# Reviewing a nanobody interface with ParE

A tryptophan on a strand of ParE, a plasmid stabilization system protein from Chryseobacterium, stands out in an otherwise largely helical binding site.

Target sequence: MKKVVWSVKAQKNYRDNLLYLKEFWTKKEIKKFMKAVDTAVVNISQNPYIGSAYEENIHYRKYLIVEQIYLYYRLTEKDEILLASFWNNYQNPEKLKKFLP

Starting nanobody: EVQLVESGGGLVQPGGSLRLSCAASGFIFSSYAMSWVRQAPGKGLEWIGRIDTGGSTDYNPSLKSLVTISRDNSKNTLYLQMNSLRAEDTATYYCARDPNLGSDGPPGNLDFLYYWGQGTTVTVSS

Folding the sequences together gives this model.
């Protein structure tokens, strides 16, 4: 399994998604999102190519967490997984280009 | 499945010290912040402190002089060192996974903690 590193942006996105979901969803649904993220992180760490290539920058891949929310990640030069952003597809895709390093 | 199992509780004399452990499994431990929380008999939950993924700690100001939180990512274990224990420190102590992964959010939000251990009981008595 490869080492997983969370970017500052991804840490903030994770927290912000949970705060948003807390307003509308039950504790069970929130735990489903958290479990989906846990599963995604494990799967990516075991197979970094499991996500789809991001067409705008092929160094990044995307992994569907729940409907409309993707986890963007890449391999670093140290052969580690960098979790770069959680992105809701209802947001402006031009902003995503600017957020990915 | 996320599992958190506290251990190290028991009976201790006033003025004594105790180190609690929290064994974590079912997730990549090094990727998550962790919190300690306690509940004295008949009282509400009291946040003790947290440690982020980078090892930075934040403490409840009223408890800061009594506690030290640490983690060993190679052992998937969270620790709480308590010193100079008093009878009022008698409580069930819980570890919890903290979704606020960095140091930039408000600490101590108990409503934000979704995965908890079952707790370990500490009794401070003569």
């Amino acid at each position: 399994m490869k080492k997983v590193v969370w970017s500052v942006k991804a840490q903030k996105n994770y927290r912000d998604n949970l705060l948003y979901l807390k307003e509308f969803w039950t504790k069970k649904e929130i735990k489903k999102f958290m479990k989906a993220v846990d599963t995604a992180v494990v799967n990516i760490s075991q197979n970094p190519y499991i996500g789809s290539a991001y067409e705008e920058n092929i160094h990044y891949r995307k992994y569907l967490i729940v409907e409309q929310i993707y986890l963007y990640y890449r391999l670093t030069e140290k052969d580690e997984i960098l979790l770069a952003s959680f992105w809701n597809n209802y947001q402006n895709p031009e902003k995503l280009k600017k957020f990915l390093p | 499945e996320v599992q958190l199992v506290e251990s190290g509780g028991g009976l201790v004399q006033p003025g004594g010290s105790l180190r609690l452990s929290c064994a974590a499994s079912g997730f990549i431990f090094s990727s998550y912040a962790m919190s300690w929380v306690r509940q004295a008999p008949g009282k509400g939950l009291e946040w003790i402190g947290r440690i982020d993924t980078g090892g930075s700690t934040d403490y409840n100001p009223s408890l800061k002089s009594l506690v030290t939180i640490s983690r060993d990512n190679s052992k998937n274990t969270l620790y709480l060192q308590m010193n100079s224990l008093r009878a009022e420190d008698t409580a069930t102590y819980y570890c919890a996974r903290d979704p606020n992964l960095g140091s930039d959010g408000p600490p101590g939000n108990l409503d934000f903690l979704y995965y908890w251990g079952q707790g370990t009981t500490v009794t401070v008595s003569s």

Every structure and outcome here reflects a model's prediction of the interface, not a laboratory measurement. Numbering runs sequentially along each chain rather than following an antibody scheme.

Initially, the nanobody's Ser31 and Leu101 meet target Trp6, while its Tyr32 and Arg97 engage target Asp38. Its Phe112, Tyr114 and Tyr115 lie against the helices. Each step is compared with the working design, the best so far.

## Step 1: D111Y

D111Y, in CDR3, is predicted to impair binding severely. Asp111 only grazes target Lys22, yet the tyrosine variant cannot be placed reliably. So faint a contact does not explain the loss.

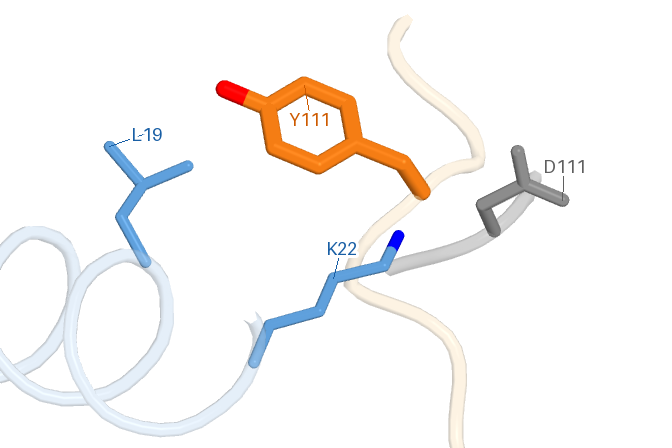
D111Y near target Leu19 and Lys22, with the old side chain gray, the new one orange and target residues blue. Each close-up shows one of several predicted models, with close polar atoms joined by dashes; the text follows the consensus of the predictions, so the two can differ.

## Step 2: R97I + L101W + D104Y

These CDR3 mutations give far lower predicted affinity. They remove salt bridges from Arg97 to target Asp38 and from Asp104 to target Arg15, and enlarge Leu101 where it meets target Trp6, Gln11 and Tyr14. No dependable pose emerges, and the effects cannot be separated.

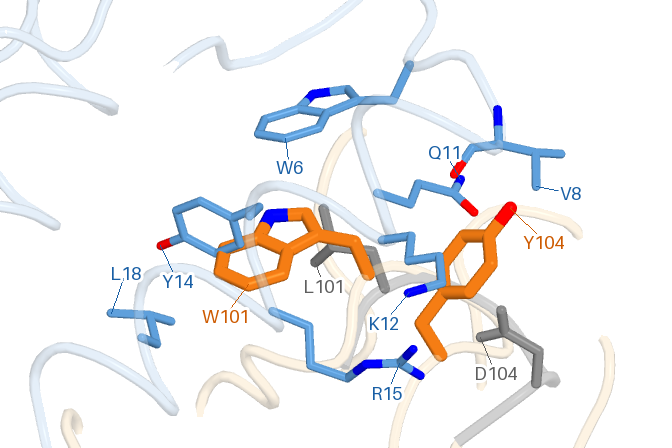
L101W and D104Y overlaid on the earlier pose, near target Trp6, Tyr14 and Arg15.

## Step 3: I28L + T53F + P99E

With a mutation in each CDR, this variant is expected to be a much stronger binder and becomes the working design. In CDR1, Leu28 keeps target Val41 and trades Val42 for Val4. In CDR2, Phe53 rests against target Trp6 and Gln11, where threonine only brushed Gln11. In CDR3, Glu99 retains proline's contact with target Leu18, reaches Met34 and hydrogen-bonds to Tyr14.

Binder Ser31 exchanges packing on target Trp6 for backbone-involving hydrogen bonds with Val4 and Trp6, and binder Tyr32 settles against that tryptophan. Binder Tyr114 loses target Lys31. Better coverage of the strand may explain the gain, but no mutation earns sole credit.

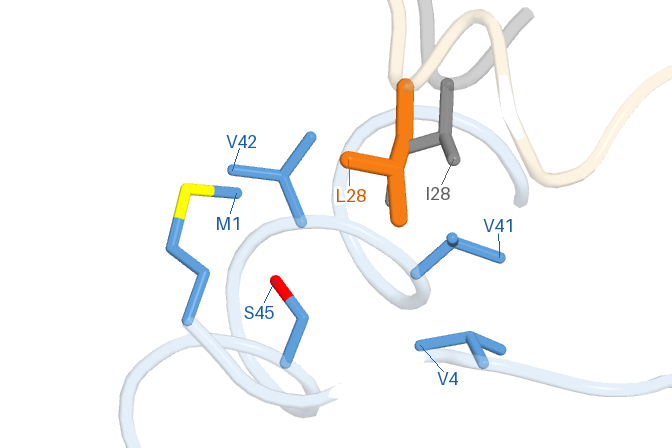
I28L beside target Val4, Val41 and Val42.

## Step 4: L28H + D111I + Y114V

This combination is far inferior by the score. His28 adds target Met1 but brings polarity to a hydrophobic patch. Asp111 by now packs against and forms a salt bridge with target Lys22; isoleucine offers only a backbone hydrogen bond. In CDR3, the smaller Val114 keeps target Met34 but loses Ile30.

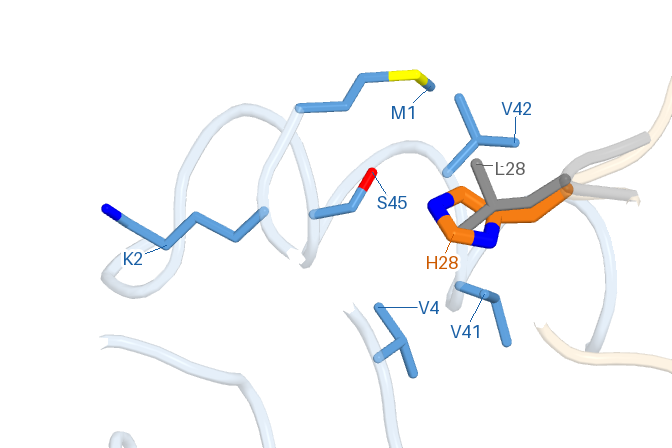
L28H beside target Met1, Val4 and Val41.

## Step 5: R97Y

Predicted affinity is much lower with R97Y. Neutral tyrosine cannot reproduce the salt bridge to target Asp38, and the nanobody's placement becomes uncertain.

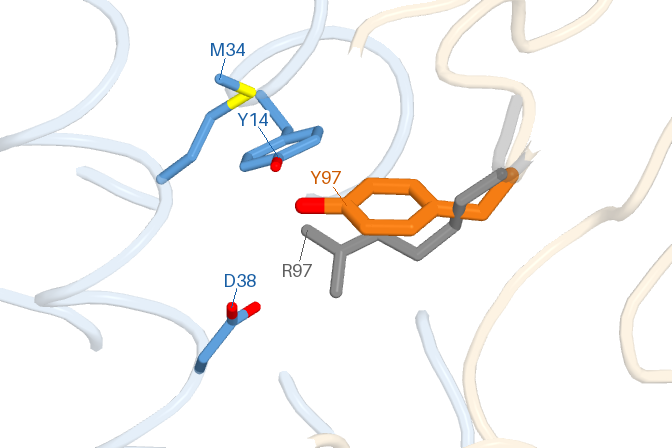
R97Y overlaid on the earlier pose, near target Tyr14, Met34 and Asp38.

## Step 6: R97M

R97M is expected to make a far weaker binder, again without a trustworthy pose. Methionine is long and flexible but uncharged, suggesting that target Asp38 needs a positive partner.

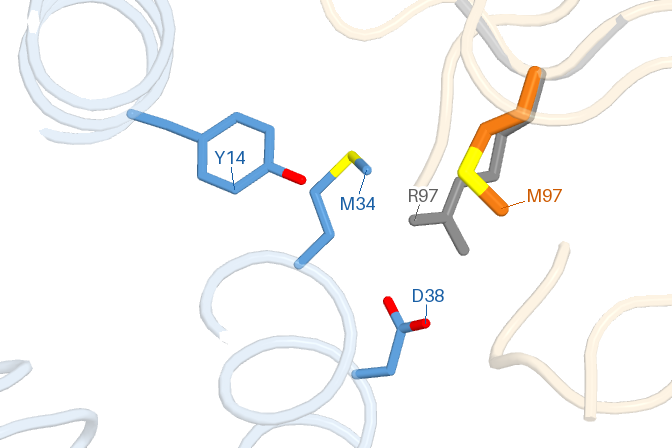
R97M overlaid on the earlier pose, near target Met34 and Asp38.

## Step 7: F53L

F53L is inferior by the score. Leucine still contacts target Trp6 and Gln11, but binder Ser31 reverts to its starting contacts and binder Tyr32 leaves Trp6. An aromatic ring at position 53 may help seat CDR1 against the strand.

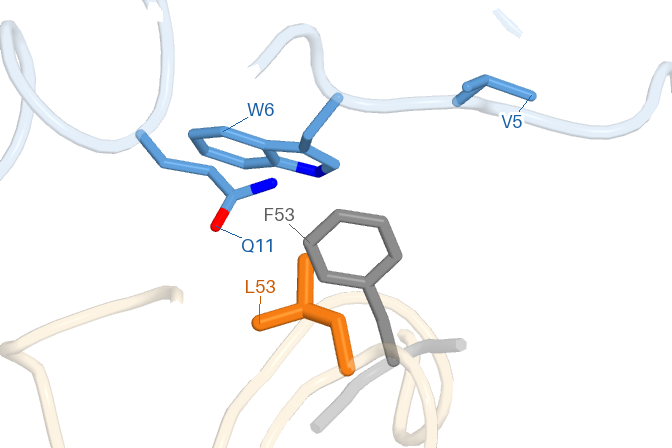
F53L beside target Val5, Trp6 and Gln11.

## Step 8: F53W + N100H + D104I

Together these leave predicted affinity about level and are not kept. Trp53 holds target Trp6 and swaps Gln11 for Val5. Ile104 gives up the salt bridge to target Arg15, while CDR3's His100 gains packing and a backbone hydrogen bond there. Gains and losses may cancel, or each may be small.

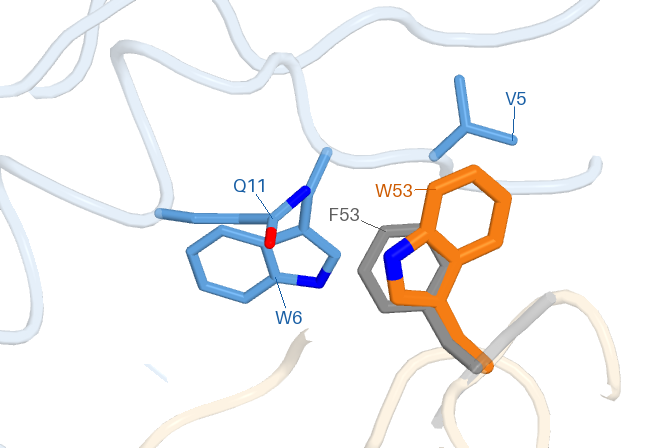
F53W beside target Val5, Trp6 and Gln11.

## Step 9: L28I + F53S + N100D

This set is predicted to impair binding greatly. Ile28 shifts from target Val4 to Met1 and Val42, and little Ser53 lets go of target Trp6 and Gln11. A new salt bridge from Asp100 to target Arg15 apparently cannot compensate.

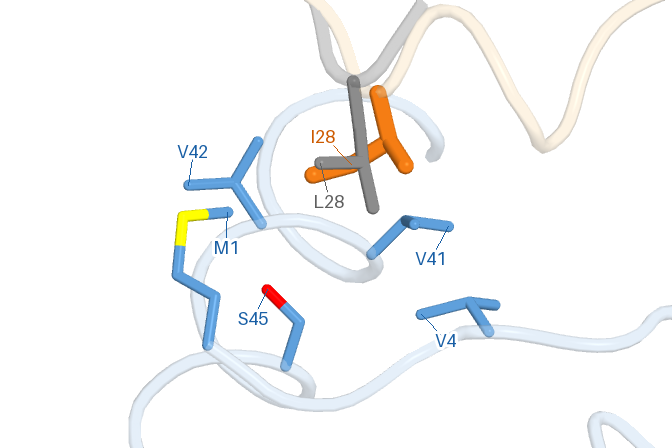
L28I among target Met1, Val4, Val41 and Val42.

## Step 10: L28V

A weaker binder is expected from L28V. Like isoleucine, valine touches target Val41 and Val42 but misses Val4. Leucine branches farther from the backbone, which probably helps it span strand and helix.

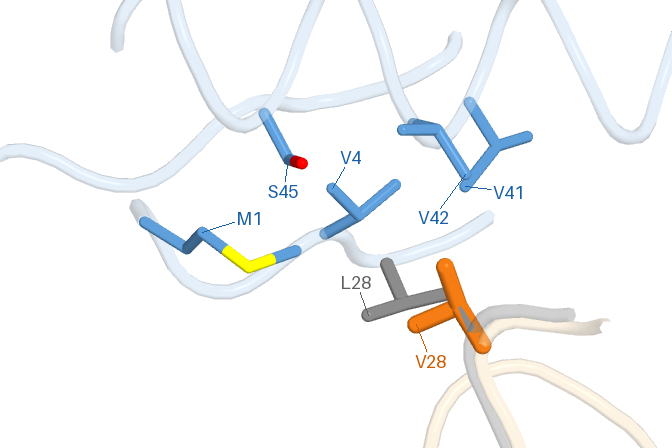
L28V beside target Val4, Val41 and Val42.

## Step 11: L28I + N100P + G102A

By the score, this variant is far inferior. Ile28 again misses target Val4, and binder Ser31 and Tyr32 lose their strand contacts. Pro100 moves onto target Trp6 and Tyr14, and binder Glu99 pairs with target Arg15, suggesting a reshaped CDR3. Ala102, like glycine, hardly reaches target Gln11.

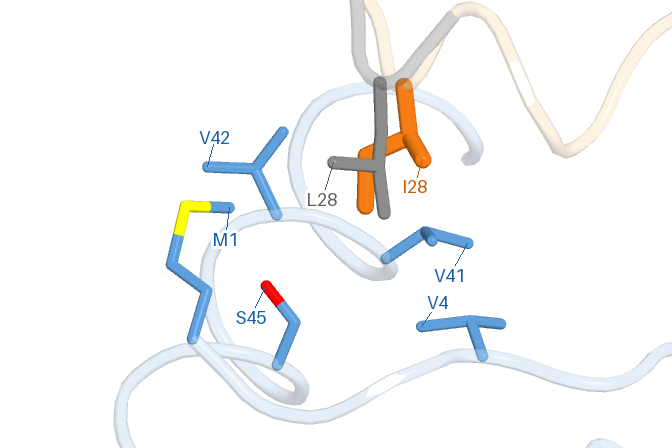
L28I near target Val4, Val41 and Val42.

## Step 12: F53Q

F53Q lowers predicted affinity. Polar glutamine merely skims target Trp6 and Gln11, and binder Ser31 loses its hydrogen bond to the target's Val4 backbone. This again suggests that the ring supports CDR1.

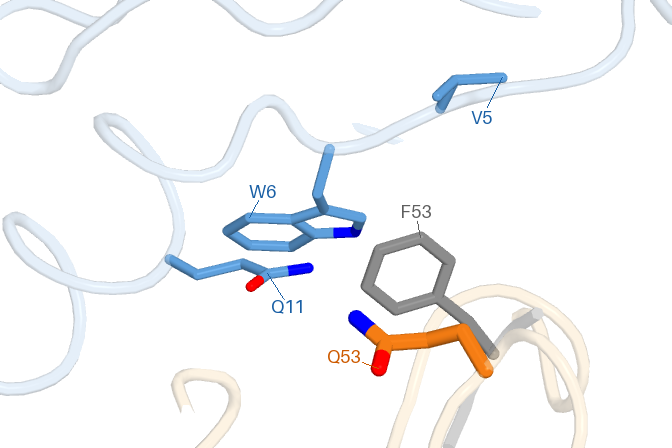
F53Q beside target Val5, Trp6 and Gln11.

## Step 13: L101Y

L101Y is expected to produce a much weaker binder. Leucine nestles against target Trp6 and Tyr14, whereas tyrosine yields no convincing pose. The space may be too tight for a large ring.

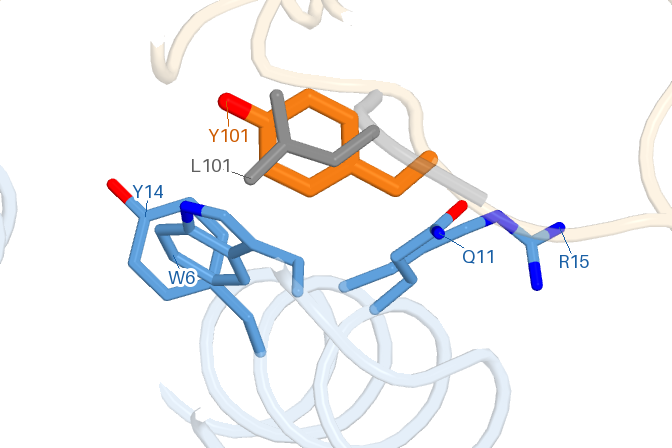
L101Y among target Trp6, Gln11, Tyr14 and Arg15.

## Step 14: Y32L

Y32L, in CDR1, is predicted to impair binding. Tyrosine lies against target Trp6 and hydrogen-bonds to Asp38; leucine, shorter and without a hydroxyl, scarcely meets either. Binder Ser31 also loses its bond to target Val4.

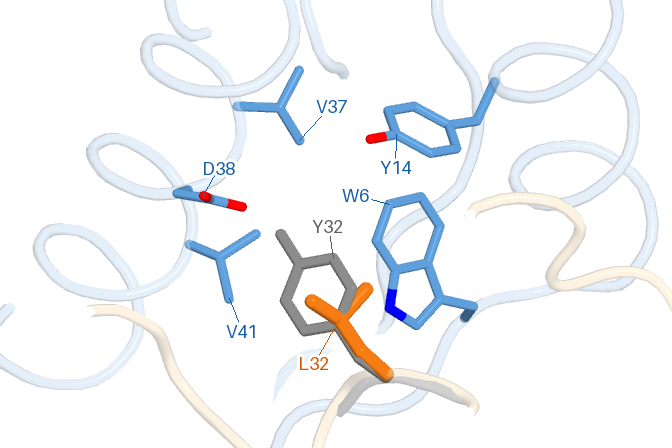
Y32L near target Trp6 and Asp38.

## Step 15: Y32D

With Y32D, predicted affinity is far lower and the pose is unresolved. Aspartate removes the ring and would put negative charge beside target Asp38, which may be why it fares worse than leucine.

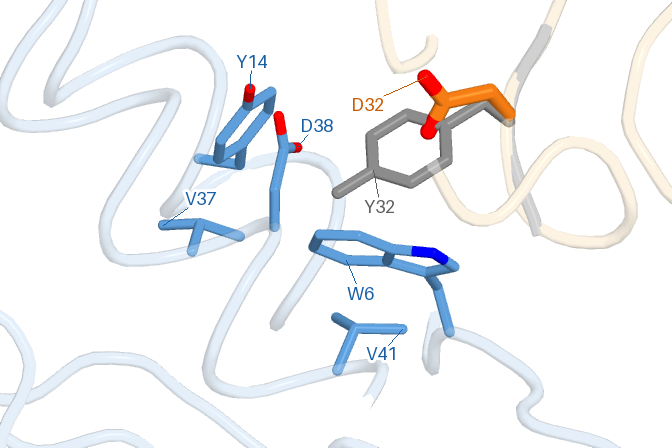
Y32D overlaid on the earlier pose, near target Trp6 and Asp38.

## Step 16: L28V + R97N + G102S

The result is greatly inferior by the score, with no reliable placement. Losing Arg97's salt bridge to target Asp38 is a likely cause, although L28V is unfavorable alone and G102S is never tested separately.

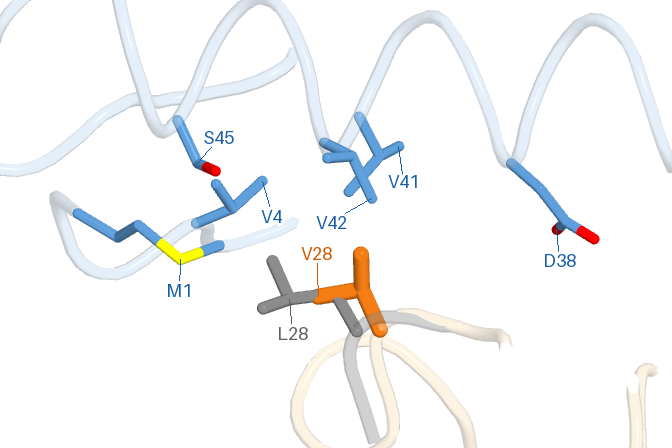
L28V overlaid on the earlier pose, near target Val4, Asp38 and Val41.

## Step 17: D104S

D104S leaves predicted binding essentially unchanged and is not adopted. A backbone hydrogen bond to target Arg15 replaces the salt bridge, so this charge pair appears dispensable, consistent with step 8.

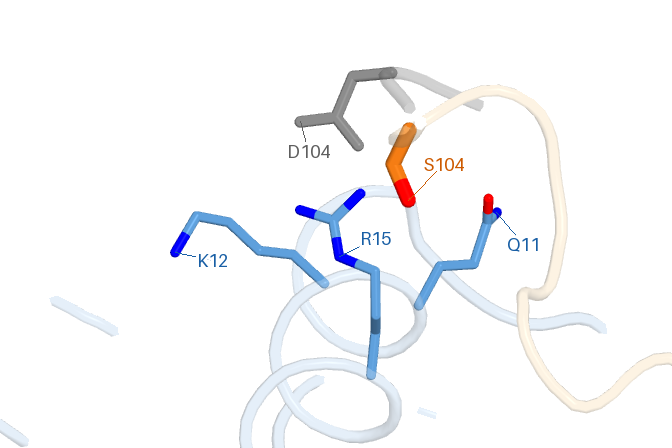
D104S near target Gln11, Lys12 and Arg15.

## Step 18: E99M + L101F + Y114L

These mutations are predicted to impair binding sharply. Met99 keeps target Leu18 but loses Met34 and the Tyr14 hydrogen bond. Leu114 loses target Ile30, and binder Asp111 parts from target Lys22. Phe101 does contact target Trp6, Gln11 and Tyr14, so a ring can be placed there, at an unknown cost.

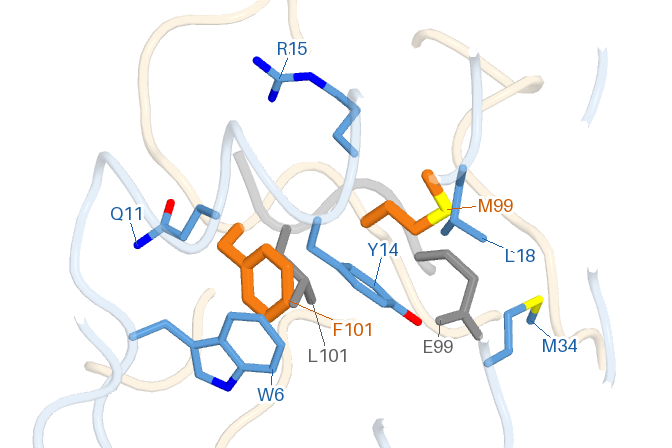
E99M and L101F near target Trp6, Tyr14, Leu18 and Met34.

## Step 19: N100W

Predicted affinity is higher with N100W, which joins the working design. Asparagine only grazes target Arg15; tryptophan lies against it and adds a backbone hydrogen bond. A broad aromatic face suits arginine's flat, charged tip, plausibly outweighing binder Asp111's lost packing on target Lys22.

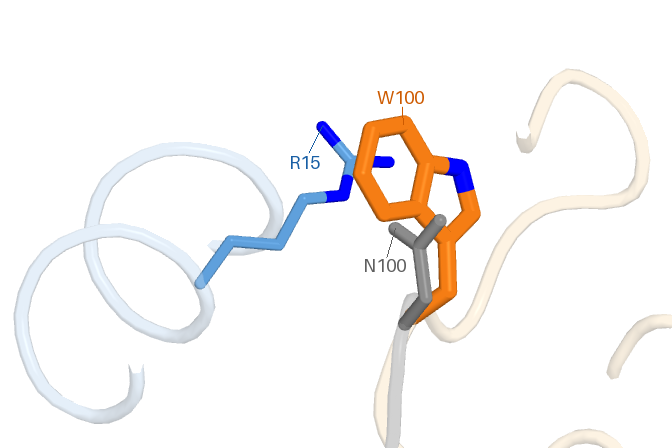
N100W beside target Arg15.

## I28L + T53F + P99E + N100W

The best design overall carries these four mutations. Its interface is confidently modelled, and it is expected to be a far stronger binder than the starting nanobody.

Final sequence: EVQLVESGGGLVQPGGSLRLSCAASGFLFSSYAMSWVRQAPGKGLEWIGRIDFGGSTDYNPSLKSLVTISRDNSKNTLYLQMNSLRAEDTATYYCARDEWLGSDGPPGNLDFLYYWGQGTTVTVSS

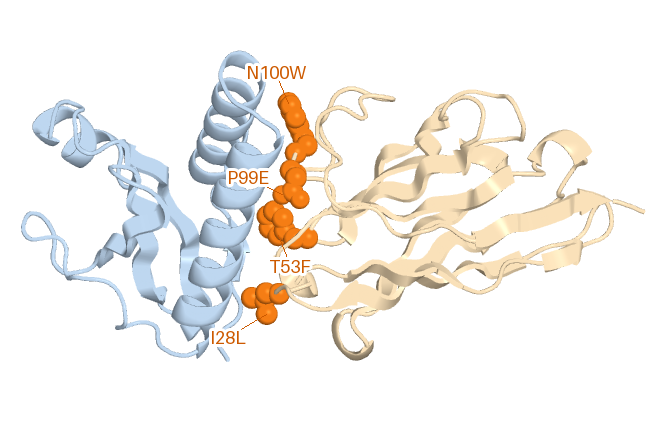
The final complex, with target pale blue, binder pale orange and the I28L, T53F, P99E and N100W side chains as orange spheres.

## What ParE wants from a binder

The predictions favor surrounding target Trp6 with an aromatic residue at binder position 53, tyrosine at 32 and leucine at 101, while binder Ser31 hydrogen-bonds along the strand. Target Asp38 is best served by binder Arg97 and Tyr32, and target Val4 and Val41 by binder Leu28.

Along the helices, they favor binder Trp100 against target Arg15, while the charge at binder position 104 appears optional. Binder Glu99 bonding to target Tyr14 and binder Tyr114 covering target Ile30 and Met34 look worth keeping, though that evidence comes from combined mutations. Binder Asp111 is preferred near target Lys22. Binder Phe112 and Tyr115 supply aromatic packing but remain untested.

The models argue against neutral replacements for binder Arg97, acidic or aliphatic residues at 32, beta-branched residues at 28, nonaromatic residues at 53, and tyrosine at 101 or 111.